Reading the interface of a minibinder against NadR

The surface the binder covers is mostly beta strand, bordered by loops and the tail of the chain. It belongs to NadR, a transcription repressor from Bacillota, and the binder is a helical protein of 65 residues that meets it mainly through its first helix. All structures and effects described here come from computer prediction, so real binding may differ.

Target sequence: MNERQERQERILQQLASQEAPLRGEDLARQLGVTRQVVVHEIALLRAAGSPIVSTPRGYYLRPIRHEVANKTVIAVRHQPEQTRDELYALVDHGLVVENVLVEHPVYGELSGGLHLRSRFDVDQFLEQVESERAMLLSTLTQGYHLHTVRYPDAQALSAAVAALRNQAIEVFD

Starting binder: QRERRRKQKVKAKFLALKHKAKEAGNEELVRLYRRLRREAKRNGGSYEAWRAVYREFKRIVREAQ

Folding the sequences together gives this model.
């Protein structure tokens, strides 16, 4: 039994103790290790089958019952300036935006984890994008992108899609 | 360019159907998607090539329901 195994168990306990993503630097501080050690231990845990998801806001542990019904994919196109309005409309209707997916003309499918549940999550995500001067994945594909979403019921999903269209956001299929 | 936009849209629709099949647990459709994607590339990767495989996949997906 070694300190690595004990450290890995503590990482899992910290992630399991909350639903919100936990930043790598916060994990490192709590464990008394470097951020590079956290990144390495997360990689080992994922290789061993732990359902840890990486997002711009940190790591979270996907619940075992995460795969329950009411999950689908929506396809949209909009200008980059409409990103906040898009994501607000989705979360305001109770959807959880799990990711963003694009079909890159060279690299094929690219994905990014999001796990956005609220306007607060959306604002944090967009602040990270701006502070890093990053490009959204959708800019690589002329605005076309997909989201995997979870929804509380069919009416919420329909209302969210209608809200997107009312904002002149193209929603197709 | 309008041609690139049309191609990107049909590729996004094709990808969306694959992910819906994946979320439904239909591995056979996911394997079919991979074969059709490869076929579109072998046929030159044109808008018409992508549209053809998307339409075929869409038909099969609807028949599987």
């Amino acid at each position: 039994m070694n300190e690595r195994q004990e450290r890995q168990e503590r990482i899992l306990q910290q992630l399991a103790s909350q639903e919100a993503p936990l930043r790598g630097e916060d994990l490192a501080r709590q464990l008394g290790v470097t951020r590079q050690v956290v990144v390495h231990e997360i990689a080992l845990l994922r290789a061993a089958g732990s359902p840890i998801v990486s997002t711009p806001r940190g790591y979270y542990l996907r619940p075992i019952r995460h795969e329950v019904a009411n999950k689908t994919v929506i396809a949209v196109r909009h200008q980059p300036e409409q990103t906040r309005d898009e994501l607000y409309a989705l979360v305001d209707h109770g959807l959880v935006v799990e990711n963003v997916l694009v079909e890159h003309p060279v690299y094929g499918e690219l994905s990014g984890g999001l796990h956005l549940r609220s306007r607060f999550d959306v604002d944090q995500f967009l602040e990270q994008v701006e502070s890093e001067r990053a490009m959204l994945l959708s800019t690589l594909t002329q605005g076309y992108h997909l989201h995997t979403v979870r929804y509380p019921d069919a009416q919420a999903l329909s209302a969210a899609v209608a809200a997107l269209r009312n904002q002149a956001i193209e929603v197709f299929d | 360019q309008r041609e690139r936009r049309r191609k990107q849209k049909v590729k996004a629709k094709f990808l969306a159907l694959k992910h819906k099949a994946k979320e439904a647990g239909n591995e056979e459709l996911v394997r079919l998607y991979r074969r059709l994607r490869r076929e579109a590339k072998r046929n030159g990767g044109s808008y018409e090539a992508w549209r053809a495989v998307y339409r075929e996949f869409k038909r099969i997906v609807r028949e599987a329901q």

Each candidate carries mutations in the binder and is compared with the reference, the best design up to that point.

Problem: Lys18, on the binder's first helix, forms a salt bridge with the target's Glu109. What does valine in place of Lys18 do?

Solution: The mutation is predicted to be deleterious. Valine finds no lasting contact with the target, and the likely cost is the charge pair, which a short, uncharged side chain cannot supply.

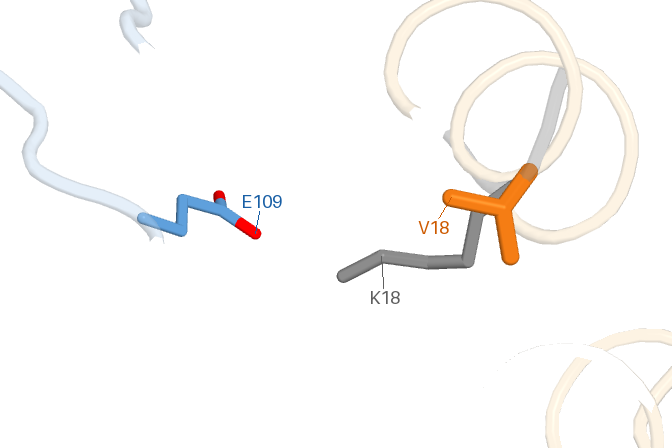
Valine in place of Lys18 near the target's Glu109, with the old side chain gray, the new one orange and target residues blue. These views use one predicted model apiece and draw its polar contacts as dashes; a bond that most other predictions lack is treated as absent in the text.

Problem: Ala12, in the same helix, rests against the target's Phe172. How does glycine in place of Ala12 fare?

Solution: A deleterious effect is predicted. Glycine only grazes the target's Leu146, and the binder's Lys9 loses its salt bridge to Glu170. Removing the methyl group probably sacrifices a snug contact and loosens the helix.

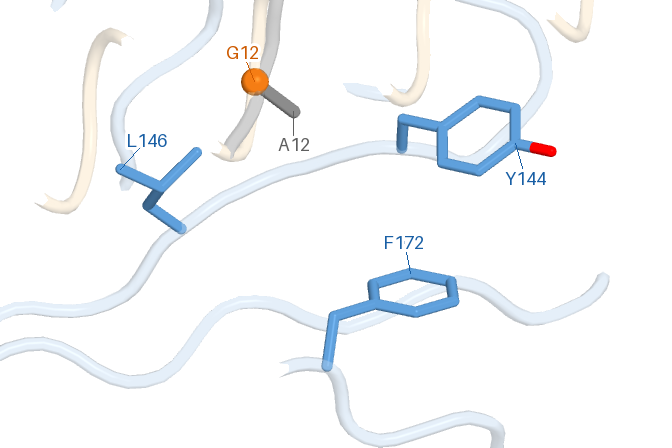
Glycine in place of Ala12, with the target's Tyr144, Leu146 and Phe172.

Problem: The binder's Arg5 lies against the target's Tyr144 and the similarly charged Arg77, while Leu15 touches the target's Glu103, Glu109 and Leu146. What follows from tyrosine in place of Arg5 together with glutamine in place of Leu15?

Solution: The pair is predicted to be strongly deleterious. The binder can no longer be placed with confidence, so there are no new contacts to read. Losing a hydrophobic side chain at 15 is a plausible cause, but the mutations cannot be separated.

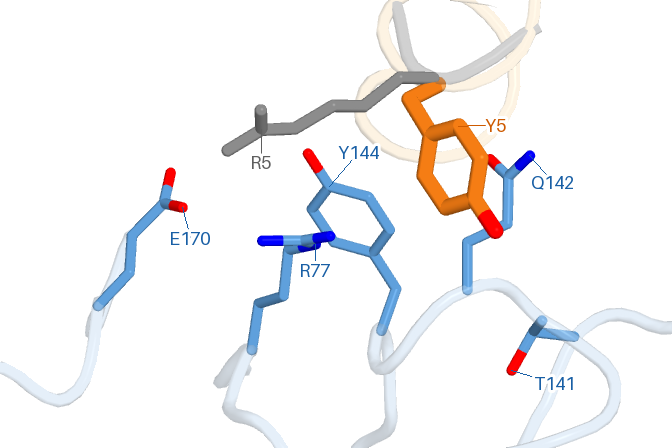
Tyrosine in place of Arg5, laid onto the reference's pose beside the target's Arg77, Tyr144 and Glu170.

Problem: Gln8 hydrogen bonds to the backbone of the target's Glu103 and leans on Thr141 and Tyr144. What about histidine in place of Gln8?

Solution: This one is predicted to be neutral, and the reference stands. Histidine gives up the hydrogen bond but touches the target's Thr141, Gln142 and Tyr144, while the binder's Leu15 reaches Val102. The gains may offset the loss.

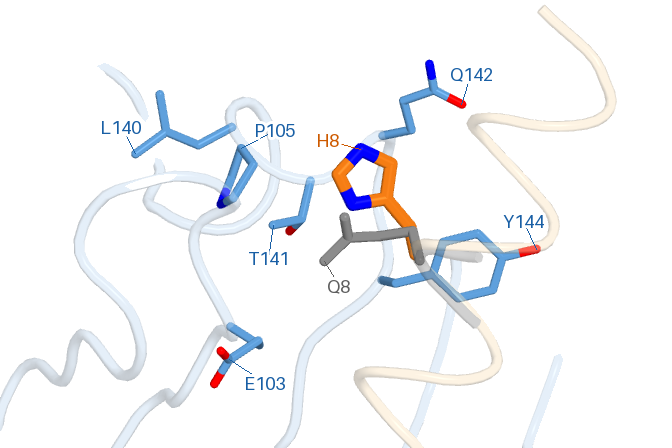
Histidine in place of Gln8, with the target's Glu103, Thr141, Gln142 and Tyr144.

Problem: Arg5 holds its positive charge close to the target's Arg77. What happens with glutamate in place of Arg5?

Solution: The predicted effect is neutral, so arginine stays. Glutamate does form a salt bridge with Arg77, but the contact with the target's Tyr144 goes. Charge pairing near the start of the helix seems to count for little.

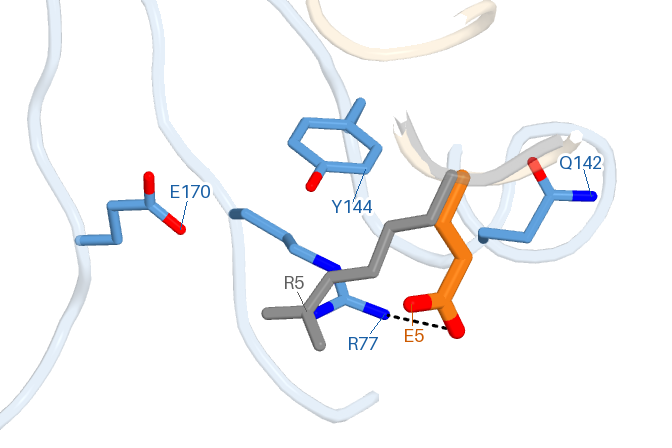
Glutamate in place of Arg5, with the target's Arg77 and Tyr144.

Problem: His19 sits against the target's Leu101 and hydrogen bonds to Glu109. How does the design respond to alanine in place of His19?

Solution: The swap is predicted to be neutral and is not kept. Alanine touches the target's Val73 instead, and the binder's Leu15 again reaches Val102. Either these contacts compensate or the hydrogen bond contributes little.

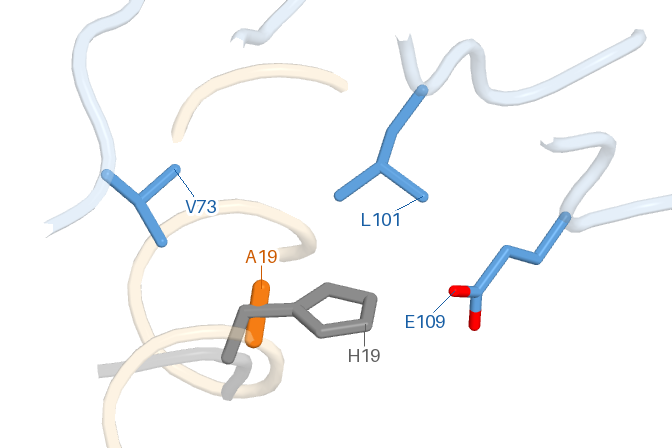
Alanine in place of His19, with the target's Val73, Leu101 and Glu109.

Problem: Glu23, late in the first helix, lies along the target's Lys71 and forms a salt bridge with it. What comes of leucine in place of Glu23?

Solution: The mutation is predicted to be beneficial, and this candidate becomes the reference. Leucine still touches Lys71 and adds the target's Thr72 and Thr148. Covering the nonpolar parts of these residues is probably worth more than a charge pair that competes with water.

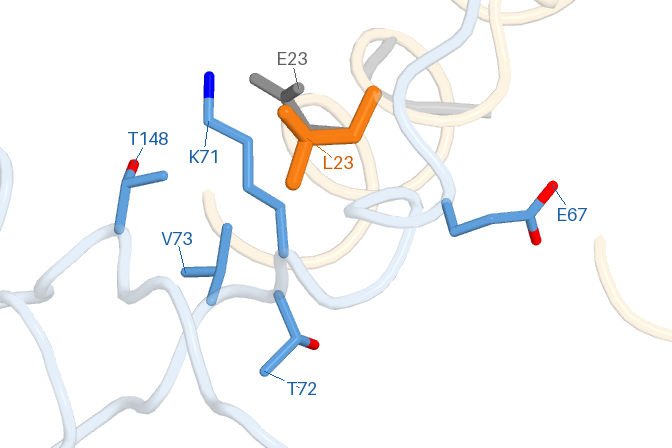
Leucine in place of Glu23, with the target's Lys71, Thr72 and Thr148.

Problem: Lys9 lies across the target's Tyr144 and Phe172 and pairs with Glu170, while Lys18 pairs with the target's Glu109. What is the effect of glutamine in place of Lys9 plus alanine in place of Lys18?

Solution: Together they are predicted to be deleterious. Glutamine keeps the aromatic contacts, but both salt bridges vanish and alanine makes no stable contact. The binder's Ala12 also leaves Phe172, and its Lys13 leaves Asp173. The result agrees with valine at 18, though the share due to position 9 is unknown.

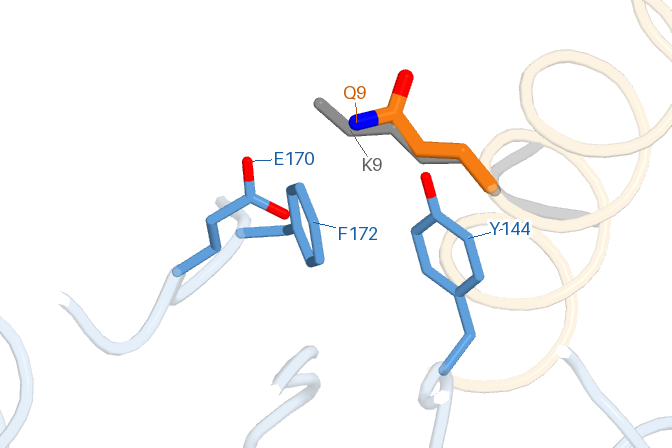
Glutamine in place of Lys9, with the target's Tyr144, Glu170 and Phe172.

Problem: Lys20 rests on the target's Val73. Does arginine in place of Lys20 change anything?

Solution: The prediction is neutral, and lysine remains. Arginine keeps the contact and adds a hydrogen bond to the Val73 backbone, which may merely replace one that water would make.

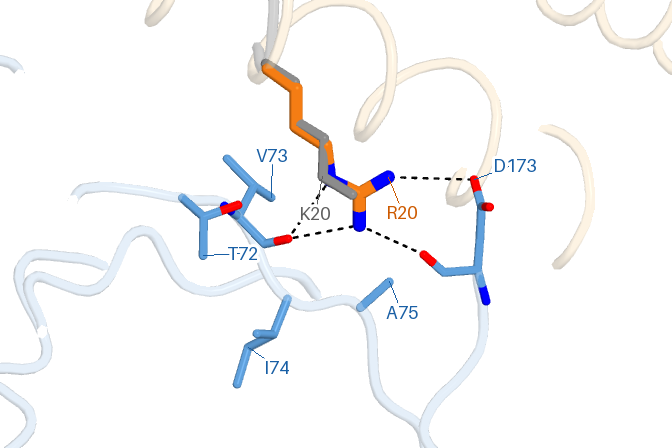
Arginine in place of Lys20, with the target's Thr72, Val73 and Asp173.

Problem: Ala16, midway along the first helix, touches the target's Leu146. What does leucine in place of Ala16 do?

Solution: A beneficial effect is predicted, making this the new reference. Leucine reaches the target's Val73, Ile74, Ala75 and Asp173 as well as Leu146. The binder's His19 and Leu23 now meet Val73 as Lys20 draws away from it, and Leu15 meets Val102. The larger side chain appears to fill a mostly hydrophobic space that alanine leaves open.

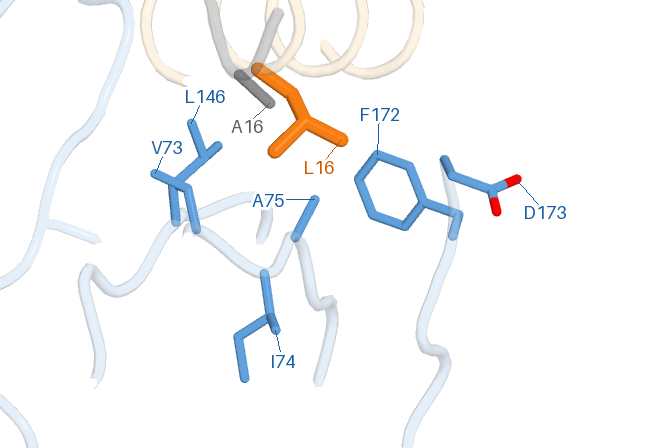
Leucine in place of Ala16, with the target's Val73, Ile74, Ala75, Leu146 and Asp173.

Problem: Next door, Leu15 contacts the target's Val102, Glu103, Glu109 and Leu146. How does phenylalanine in place of Leu15 fare?

Solution: It is predicted to be strongly deleterious. The ring keeps those neighbors and adds the target's Leu101, but the rest of the helix pays: Gln8 loses its hydrogen bond, Lys9 parts from the target's Phe172 and Lys11 from Glu103. Although the binder's Ala12 and His19 gain contacts, the bulky ring probably shifts the helix out of its best fit.

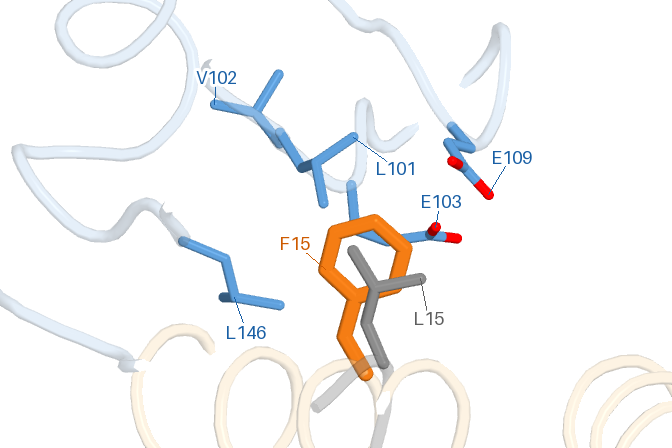
Phenylalanine in place of Leu15, with the target's Leu101, Val102, Glu103, Glu109 and Leu146.

Problem: With Leu16 present, the binder's Lys20 only brushes the target's Thr72 and Val73. What does arginine in place of Lys20 do in this setting?

Solution: Once more it is predicted to be neutral and is left out. Arginine lies against Val73, hydrogen bonds to its backbone and forms a salt bridge with the target's Asp173. These added contacts do not explain the unchanged result.

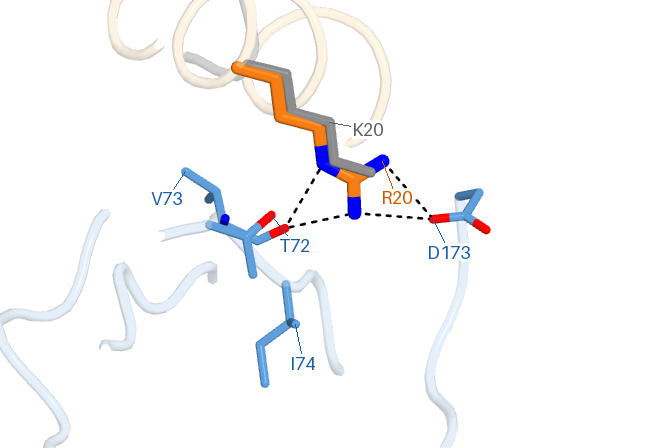
Arginine in place of Lys20, with the target's Thr72, Val73 and Asp173.

Problem: Leu16 sits among the target's Val73, Ile74, Ala75, Leu146 and Asp173. What follows from glycine in place of Leu16?

Solution: The predicted outcome is deleterious. Glycine hardly reaches Val73 and Leu146, and the binder's His19 and Leu23 lose Val73, though Lys20 regains it. As with alanine, a small residue probably leaves the space unfilled, and glycine may also weaken the helix.

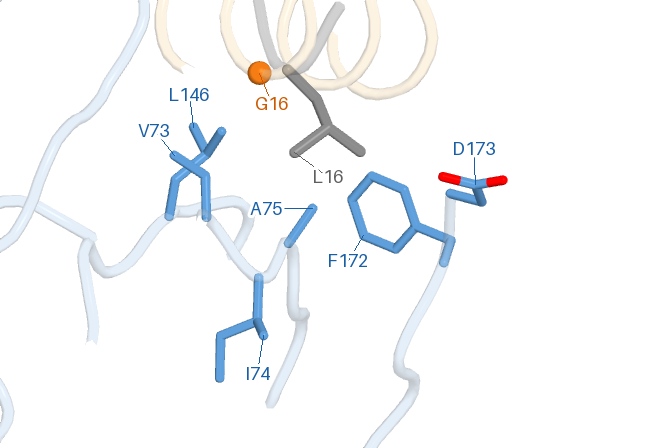
Glycine in place of Leu16, with the target's Val73, Ile74, Ala75 and Leu146.

Problem: Lys9 pairs with the target's Glu170, and Arg37, on the binder's second helix, pairs with Glu103. What about glutamine in place of Lys9 with phenylalanine in place of Arg37?

Solution: This combination is predicted to be deleterious. Glutamine stays on the target's Tyr144 and Phe172, and phenylalanine touches Glu103, but neither can form a salt bridge. The binder's Arg5 picks up Glu170, while Ala12 loses Phe172 and Leu15 loses Val102. Both candidates with Gln9 fall behind, which casts suspicion on it without isolating it.

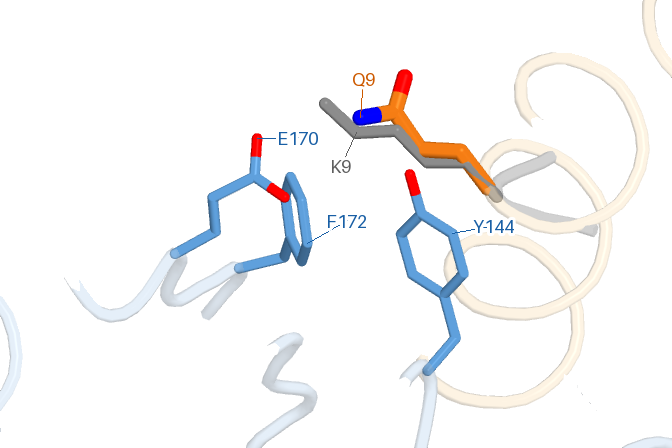
Glutamine in place of Lys9, with the target's Tyr144, Glu170 and Phe172.

Problem: Arg5 still lies by the target's Arg77 and Tyr144, and has a backbone hydrogen bond with Gln142. How does glutamine in place of Arg5 compare?

Solution: Neutral is the prediction, so the reference holds. Glutamine only skims those residues. Since positive, negative and uncharged side chains fare alike, this position probably contributes little.

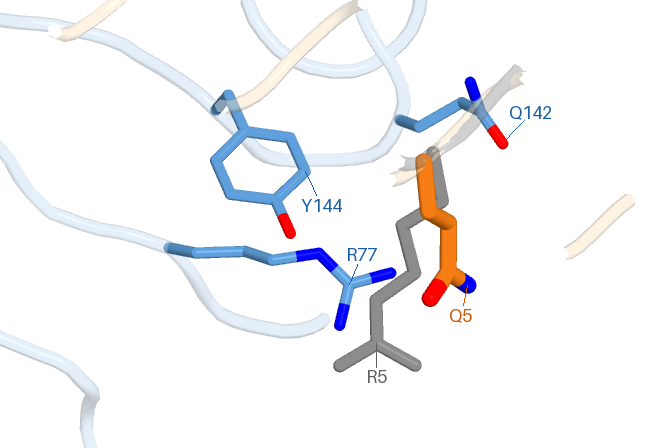
Glutamine in place of Arg5, with the target's Arg77, Gln142 and Tyr144.

Problem: Lys11 leans on the target's Glu103, the salt bridge partner of the binder's Arg37. What comes of arginine in place of Lys11 together with serine in place of Arg37?

Solution: The pair is predicted to be beneficial and is carried forward. Serine has no persistent target contact, but Arg11 takes over the salt bridge to Glu103, lies against the target's Pro105 and hydrogen bonds to the backbone of His104 and Pro105. Arginine's broad, charged tip plausibly suits this loop, although neither mutation is tested alone.

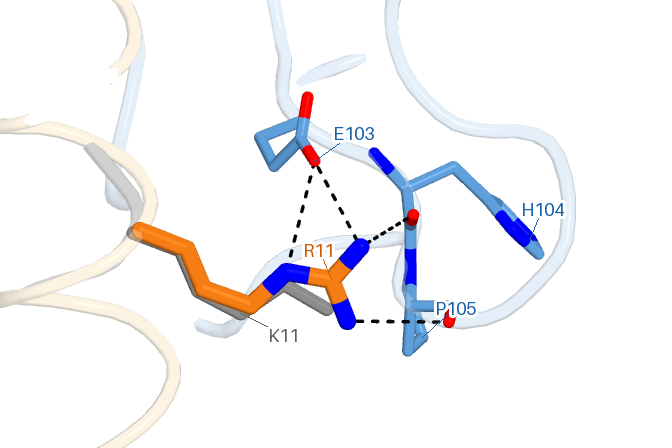
Arginine in place of Lys11, with the target's Glu103, His104 and Pro105.

That candidate is the best overall. It carries Arg11, Leu16, Leu23 and Ser37, is predicted to be far better than the starting binder, and has a confidently modelled interface.

Final binder: QRERRRKQKVRAKFLLLKHKAKLAGNEELVRLYRRLSREAKRNGGSYEAWRAVYREFKRIVREAQ

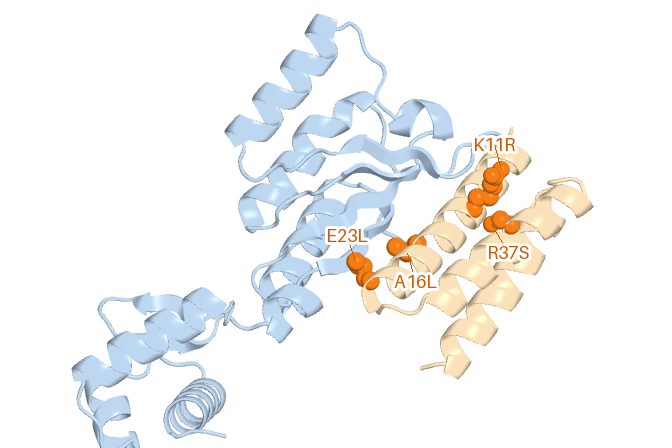
The final complex, with the target pale blue, the binder pale orange and the side chains that differ from the start as orange spheres.

The predictions favor a helix with well-fitted hydrophobic side chains: leucine at binder position 16 against the target's Val73, Ile74, Ala75 and Leu146, leucine at 23 along Lys71 and Thr72, leucine at 15 beside Leu146, and alanine at 12 against Phe172. Around them, they favor positive charges facing the target's glutamates. The case is clearest for the binder's Lys18 with Glu109, while the evidence for Lys9 with Glu170 and Arg11 with Glu103 comes from paired mutations.

Binder positions 5, 8, 19 and 20 tolerate the single mutations tried, and extra polar contacts at 5 and 20 bring no predicted gain. The predictions argue against glycine at 12 or 16, against removing the charge at 18, and most strongly against phenylalanine at 15, with glutamine there also suspect.